Nanobody substitutions against a lamin tail domain-containing protein

An aspartate in a surface loop marks this site on a lamin tail domain-containing protein from Halobacteriales. It lies between a valine and a glycine-proline pair, with more acidic side chains on the nearby strands. Nothing here is measured: the structures are predictions, and every binding label is computed from their interfaces.

Target, possibly one domain of the protein: MTNDQERVHPTTLVLDEIHENPADRDAHHLNEEFVAFENDGPLPLAIGGWTVADESGAEYRFPKGTSLEAGERLVLRSGSGTDTDSTLYWSASEPVWANPGDTVVVRDAEGRVRIRESYNE

Starting nanobody: QVQLQESGGGLVQSGGSLRLSCAASRNISDFSMLGWYRQAPGNQRELVASINSYGFIKYVDSVKGRFTISRDIAENTVYLQMNSLNPEDTAVYYCKGRIIYIDSTHRYWGKGTQVTVSS

Modelled complex:
């Protein structure tokens, strides 16, 4: 009998930083809210179609073709902007990462959990 | 328990140099990443320099060519050599270490050391 929590599958993708919404929680500060990932492995990592979600089920899907070279860092900001090689934008209309605490869940393209990390402010 | 302790901060004139040290309470080869962040008043903490367990080094663009990260495994110490300092480098500098376990990632921060660059 497996346990009642989904298993975390190994990956070289690491959640390096979590910067939840500023205390005032207004929409003008959405881009101050972000998570930062790093490929902590020696080989390129393809993450197209992987998803990032909070406890409430708000979900972001990495564009097809997204990849990280070895040691590369990628920032996902909650607000709007123009994607670059190093920064992607969720374009959420409200804060994603709760200040009192939340859980960051990353799933691969097959839906397997690759990261599950909880934080408290 | 993992502890990181910074030293080497201080007041320096523009154009000067400082060397920051970060002593770790455990073998620094156990970290998947060691690095330096800085925070000026009113700003978010930003990455300055890092080195991972595969030897990949990253610098923020504003310090490239001026700062050098290195480590001494025998001394359990990570260094940041800061040359050609300017007032915009003024900040508290923090050492960060990351250890990856199969089901968790642990992140450790030092208490910080102040660097002040006068014009």

Numbering is sequential along each chain, without an antibody scheme. The aspartate is target D40, which the starting binder meets with S32 in CDR1, Y54 in CDR2, and R98 and I100 in CDR3. Each mutant is built on and compared with the reference, the best design so far, and all substitutions are in the binder.

Mutant 1. S32→T in CDR1, with K96→F and R107→W in CDR3, is predicted to be strongly deleterious. No reliable pose emerges. In the reference, S32 hydrogen-bonds to target D40, while K96 and R107 form salt bridges with target D16 and E117, respectively. Aromatic rings cannot replace that charge pairing, though no single substitution can be blamed.

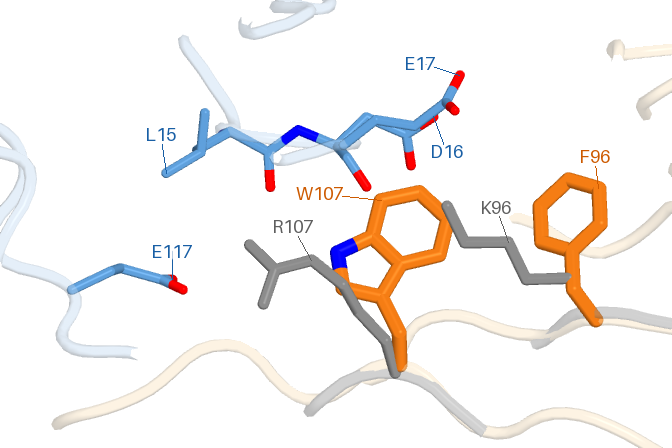
R107→W and K96→F overlaid on the reference pose near target L15, D16 and E117, with old side chains gray, new ones orange and target residues blue. Each close-up shows one of several predicted models, with close polar atoms joined by dashes; the text follows the consensus of the predictions, so the two can differ.

Mutant 2. S104→H in CDR3 is predicted to be neutral. Serine and histidine both merely graze target E117, so the larger side chain seems to find little to engage. The reference stays.

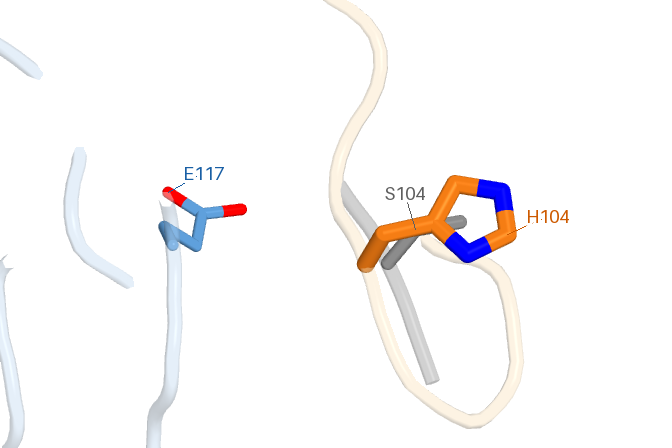
S104→H beside target E117.

Mutant 3. F56→L in CDR2, with R98→S and R107→Y in CDR3, gives a large predicted loss. The complex cannot be placed with confidence. F56 rests on target A70 in the reference, and R107 pairs with target E117. Losing R98 is a plausible cause, since it bridges target D16, E38 and D40, and serine is short and uncharged.

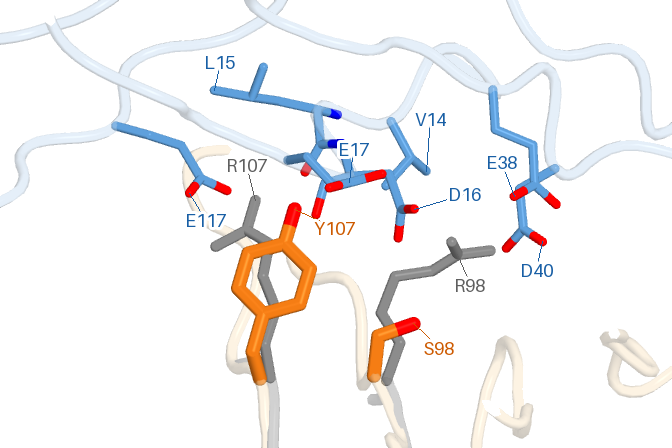
R107→Y and R98→S overlaid on the reference pose near target D16, E38, D40 and E117.

Mutant 4. With K58→R in CDR2 and I100→R and T105→S in CDR3, the nanobody is expected to be a stronger binder. R58 keeps the lysine's packing on target R73, adds target E72 and hydrogen-bonds to the target G71 backbone. R100 trades packing on target V14 and D40 for a salt bridge to D40 and hydrogen bonds to the target backbone at T11 and T12. S105 preserves the threonine's bonds to target E117. The added polar contacts may explain the gain, and all three substitutions enter the reference.

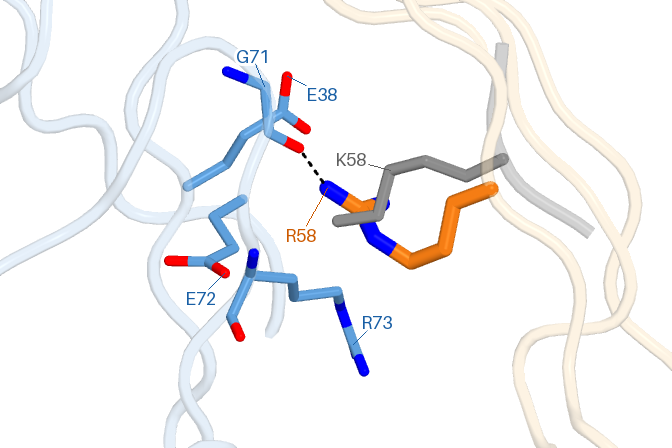
K58→R beside target E38, G71, E72 and R73.

Mutant 5. D103→G in CDR3 is predicted to be beneficial. The aspartate only brushes target V8, whereas glycine makes a main-chain hydrogen bond with the backbone of target R116. Binder S105 also exchanges its side-chain bond to target E117 for one to the target L15 backbone. Glycine's flexibility probably lets the loop settle against the strand, and G103 is carried forward.

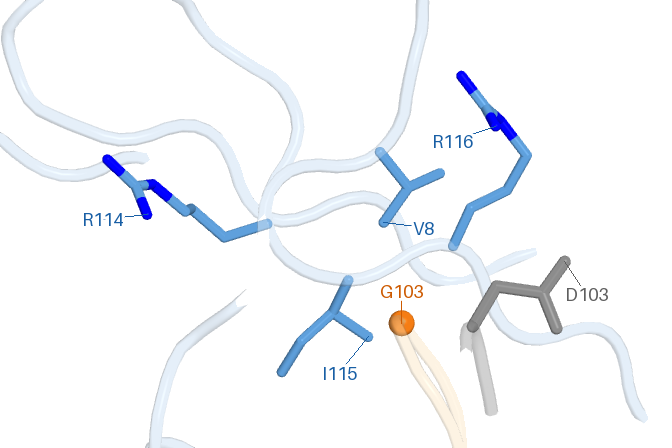
D103→G near target V8 and R116, with the old binder overlaid on the new pose.

Mutant 6. R100→E, G103→P and S105→R, all in CDR3, make a far poorer predicted binder. There is no dependable pose to inspect. Glutamate brings negative charge near target D40, proline lacks the amide hydrogen that a backbone bond to target R116 may need, and arginine replaces a small residue bonded to target L15 and E117. Any of these could contribute.

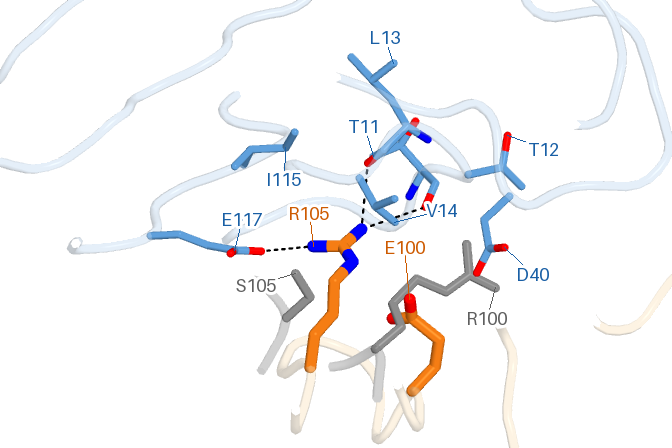
S105→R and R100→E near target T11, V14, D40 and E117.

Mutant 7. The CDR3 pair G103→N and S104→R ranks much worse. N103 loses the backbone bond to target R116 and just skims target V8, much as aspartate did. R104 hardly reaches target E117 despite its opposite charge, and binder S105 releases the target L15 backbone. This largely undoes the contacts gained in mutant 5, suggesting that the glycine matters.

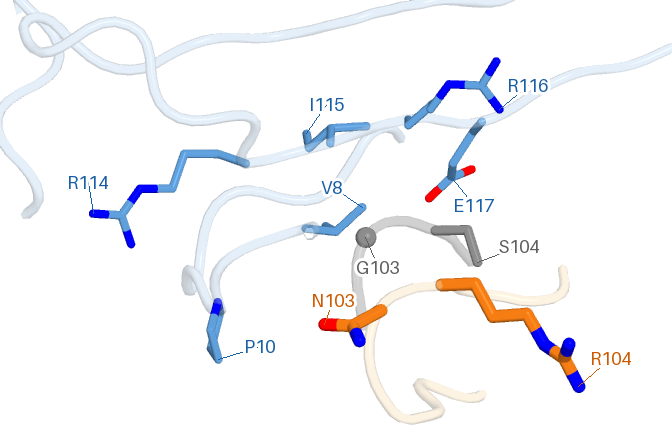
G103→N and S104→R near target V8, R116 and E117.

Mutant 8. F56→I in CDR2 with R107→V in CDR3 gives a predicted gain. Isoleucine keeps the packing on target A70 but not G71, and binder N52 gains a hydrogen bond to the target G41 backbone. Valine gives up the salt bridge to target E117 and the bond to the target L15 backbone, leaving only a faint contact with target D16. With so much lost, the contacts do not readily explain the result. Both substitutions join the reference.

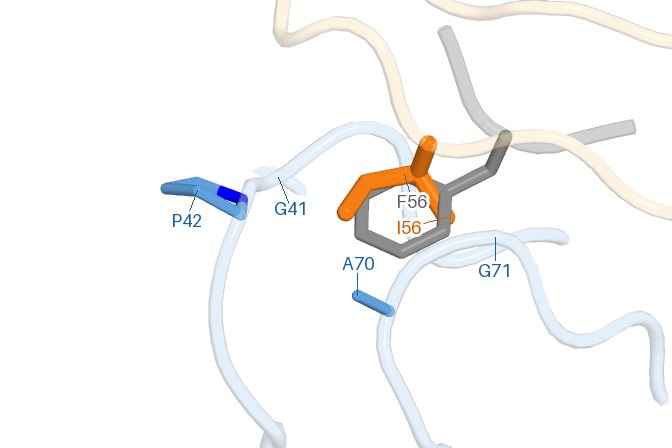
F56→I beside target G41, P42, A70 and G71.

Mutant 9. Combining S32→P in CDR1, I56→L in CDR2 and S105→G in CDR3 is predicted to be highly deleterious. The pose is uncertain. Proline and glycine remove the hydroxyls that bond to target D40 and the target L15 backbone, respectively. Leucine in place of isoleucine at target A70 looks milder, but its effect is not isolated.

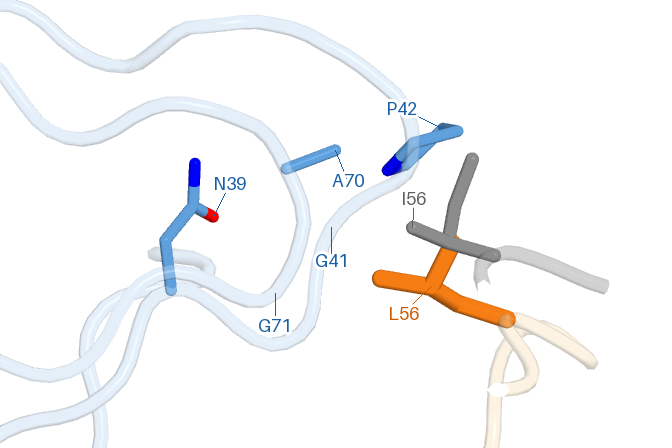
I56→L near target G41, P42 and A70.

Mutant 10. S104→F in CDR3 ranks about level with the reference. Phenylalanine lies against target E117 just as serine does, and binder R58 picks up a bond to the target A70 backbone. Together with mutant 2, this suggests that position 104 tolerates bulk without profiting from it. Serine is kept.

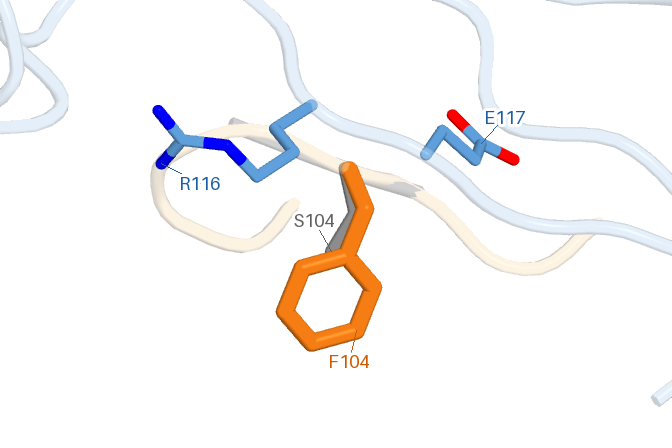
S104→F beside target R116 and E117.

Mutant 11. S105→V in CDR3 brings no predicted change. Valine cannot make the hydroxyl's bond to the target L15 backbone, but it packs on target V14 and retains the main-chain bond to target E117. Nonpolar packing may offset the lost polar contact. The reference is unchanged.

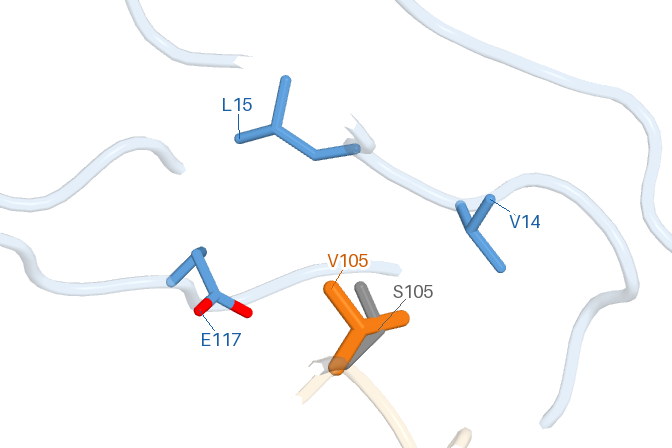
S105→V beside target V14, L15 and E117.

Mutant 12. R58→N in CDR2, with R100→K and S105→Y in CDR3, is expected to give a weaker binder. The pose shifts, and N58 lies on target R73 instead of G71 and E72. K100 scarcely meets target D40, losing both the salt bridge and the bond to the target T11 backbone. Y105 packs on target V14 and hydrogen-bonds to target E117, but no longer through its main chain. Charge alone may not suffice at position 100, although the shift could stem from any of the three.

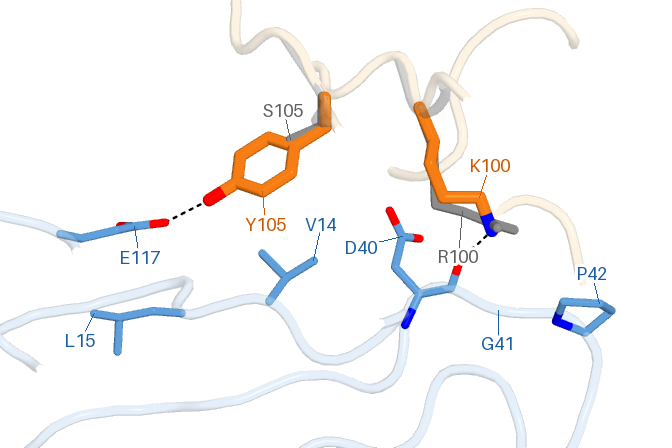
R100→K and S105→Y near target V14, D40 and E117, with the old binder overlaid on the new pose.

Mutant 13. S32→K in CDR1 plus R58→S in CDR2 ranks far worse. In a shifted pose, K32 has only marginal contact with target D40, where serine makes a hydrogen bond. S58 leaves target G71 and E72 and just grazes target R73, while binder N52 and I56 lose their holds on target G41 and A70. Adding a positive charge near an acid does not guarantee a salt bridge.

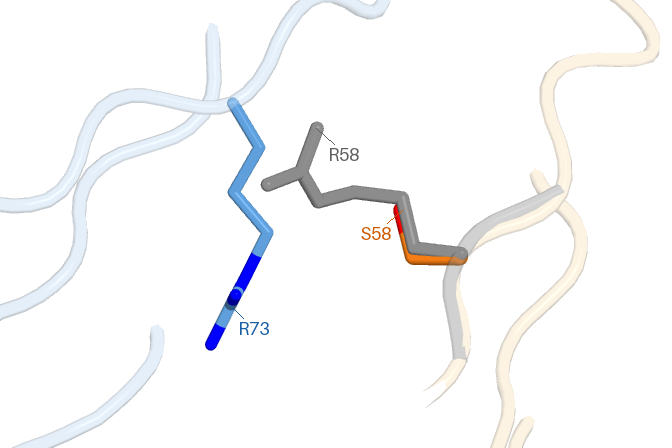
R58→S near target R73, with the old binder overlaid on the new pose.

Mutant 14. S32→D in CDR1, N52→D in CDR2 and G103→R in CDR3 produce a large predicted loss. No trustworthy pose results. The aspartates replace hydrogen-bond donors to target D40 and the target G41 backbone, and may be repelled by this acidic loop. Arginine could also disturb the backbone pairing with target R116.

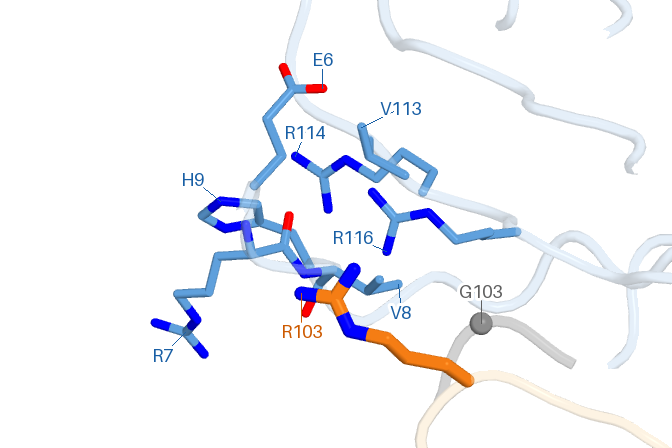
G103→R overlaid on the reference pose near target V8, R114 and R116.

Mutant 15. With K96→Y and R98→K in CDR3, the nanobody is a much poorer predicted binder. Its placement is unresolved. Tyrosine removes a like-charge approach to target R73, but also the salt bridge to target D16. Lysine keeps the charge at position 98, yet may not span target D16, E38 and D40 as arginine's broad guanidinium group does.

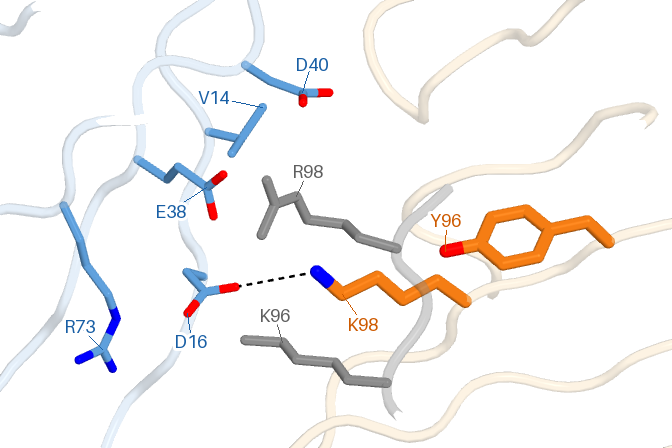
R98→K and K96→Y near target D16, E38, D40 and R73.

Mutant 16. S32→D in CDR1 with R58→L in CDR2 is expected to yield a far weaker binder. The prediction settles on no convincing pose. Aspartate would face like-charged target D40, and leucine lacks the reach and charge of the arginine lying along target G71 and E72.

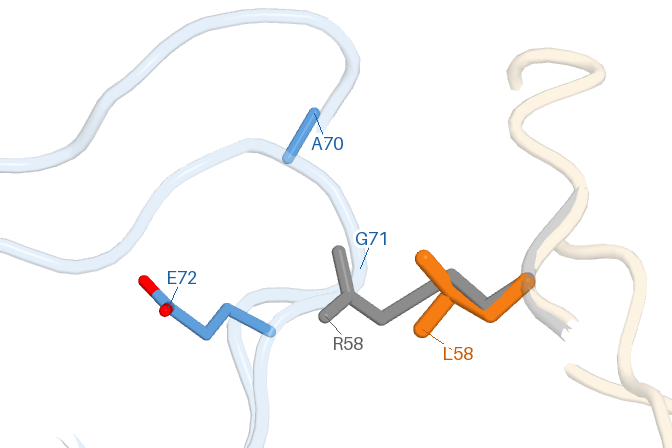
R58→L overlaid on the reference pose near target A70, G71 and E72.

Mutant 17. S32→I in CDR1 and Y54→V in CDR2 are together predicted to be severely deleterious. The binding mode is undetermined. Isoleucine cannot hydrogen-bond to target D40, and valine is probably too small to cover target D40, G41 and P42 as the tyrosine ring does.

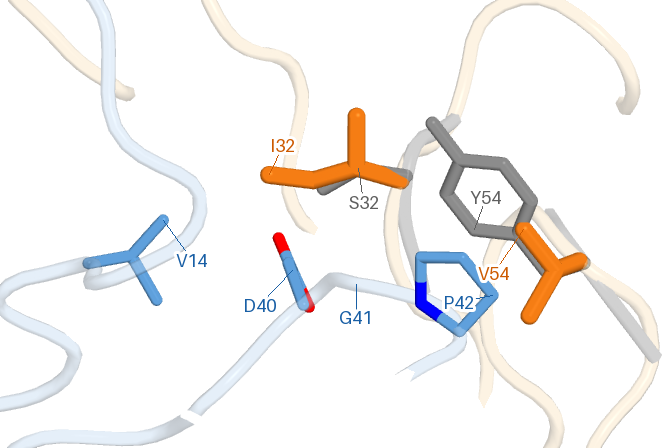
Y54→V and S32→I overlaid on the reference pose near target D40, G41 and P42.

The best design is mutant 8, which carries F56→I, K58→R, I100→R, D103→G, T105→S and R107→V. It is a far better predicted binder than the start, with a confidently modelled interface.

Final sequence: QVQLQESGGGLVQSGGSLRLSCAASRNISDFSMLGWYRQAPGNQRELVASINSYGIIRYVDSVKGRFTISRDIAENTVYLQMNSLNPEDTAVYYCKGRIRYIGSSHVYWGKGTQVTVSS

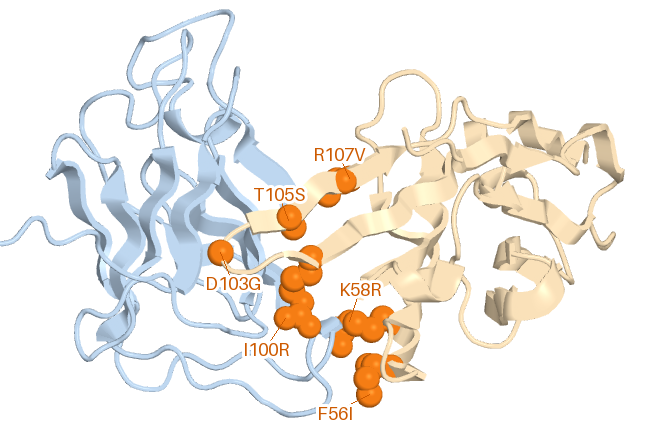
The final complex, with the target pale blue, the binder pale orange and side chains that differ from the start as orange spheres.

The predictions favor a binder that meets the target's acids with well-placed positive charge: K96 at target D16, R98 across target D16, E38 and D40, and R100 at target D40 and the T11 backbone. Around the D40 loop, they favor a small hydroxyl at binder position 32, a hydrogen-bond donor at 52 and an aromatic ring at 54. Binder I56 covers target A70, and the long R58 lies along target G71 and E72. Most of these preferences are inferred from combined substitutions. Every mutant that replaces S32, for instance, ranks far worse, but none changes it alone.

The clearest single preference is glycine at binder position 103, pairing with the target R116 backbone. Position 105 accepts serine or valine, both keeping a main-chain bond to target E117. Position 104 tolerates histidine or phenylalanine, and position 107 can do without its salt bridge. The predictions argue against acidic residues near target D40, replacing G103, shortening the arginines at 58, 98 and 100, and removing the charges that face target D16.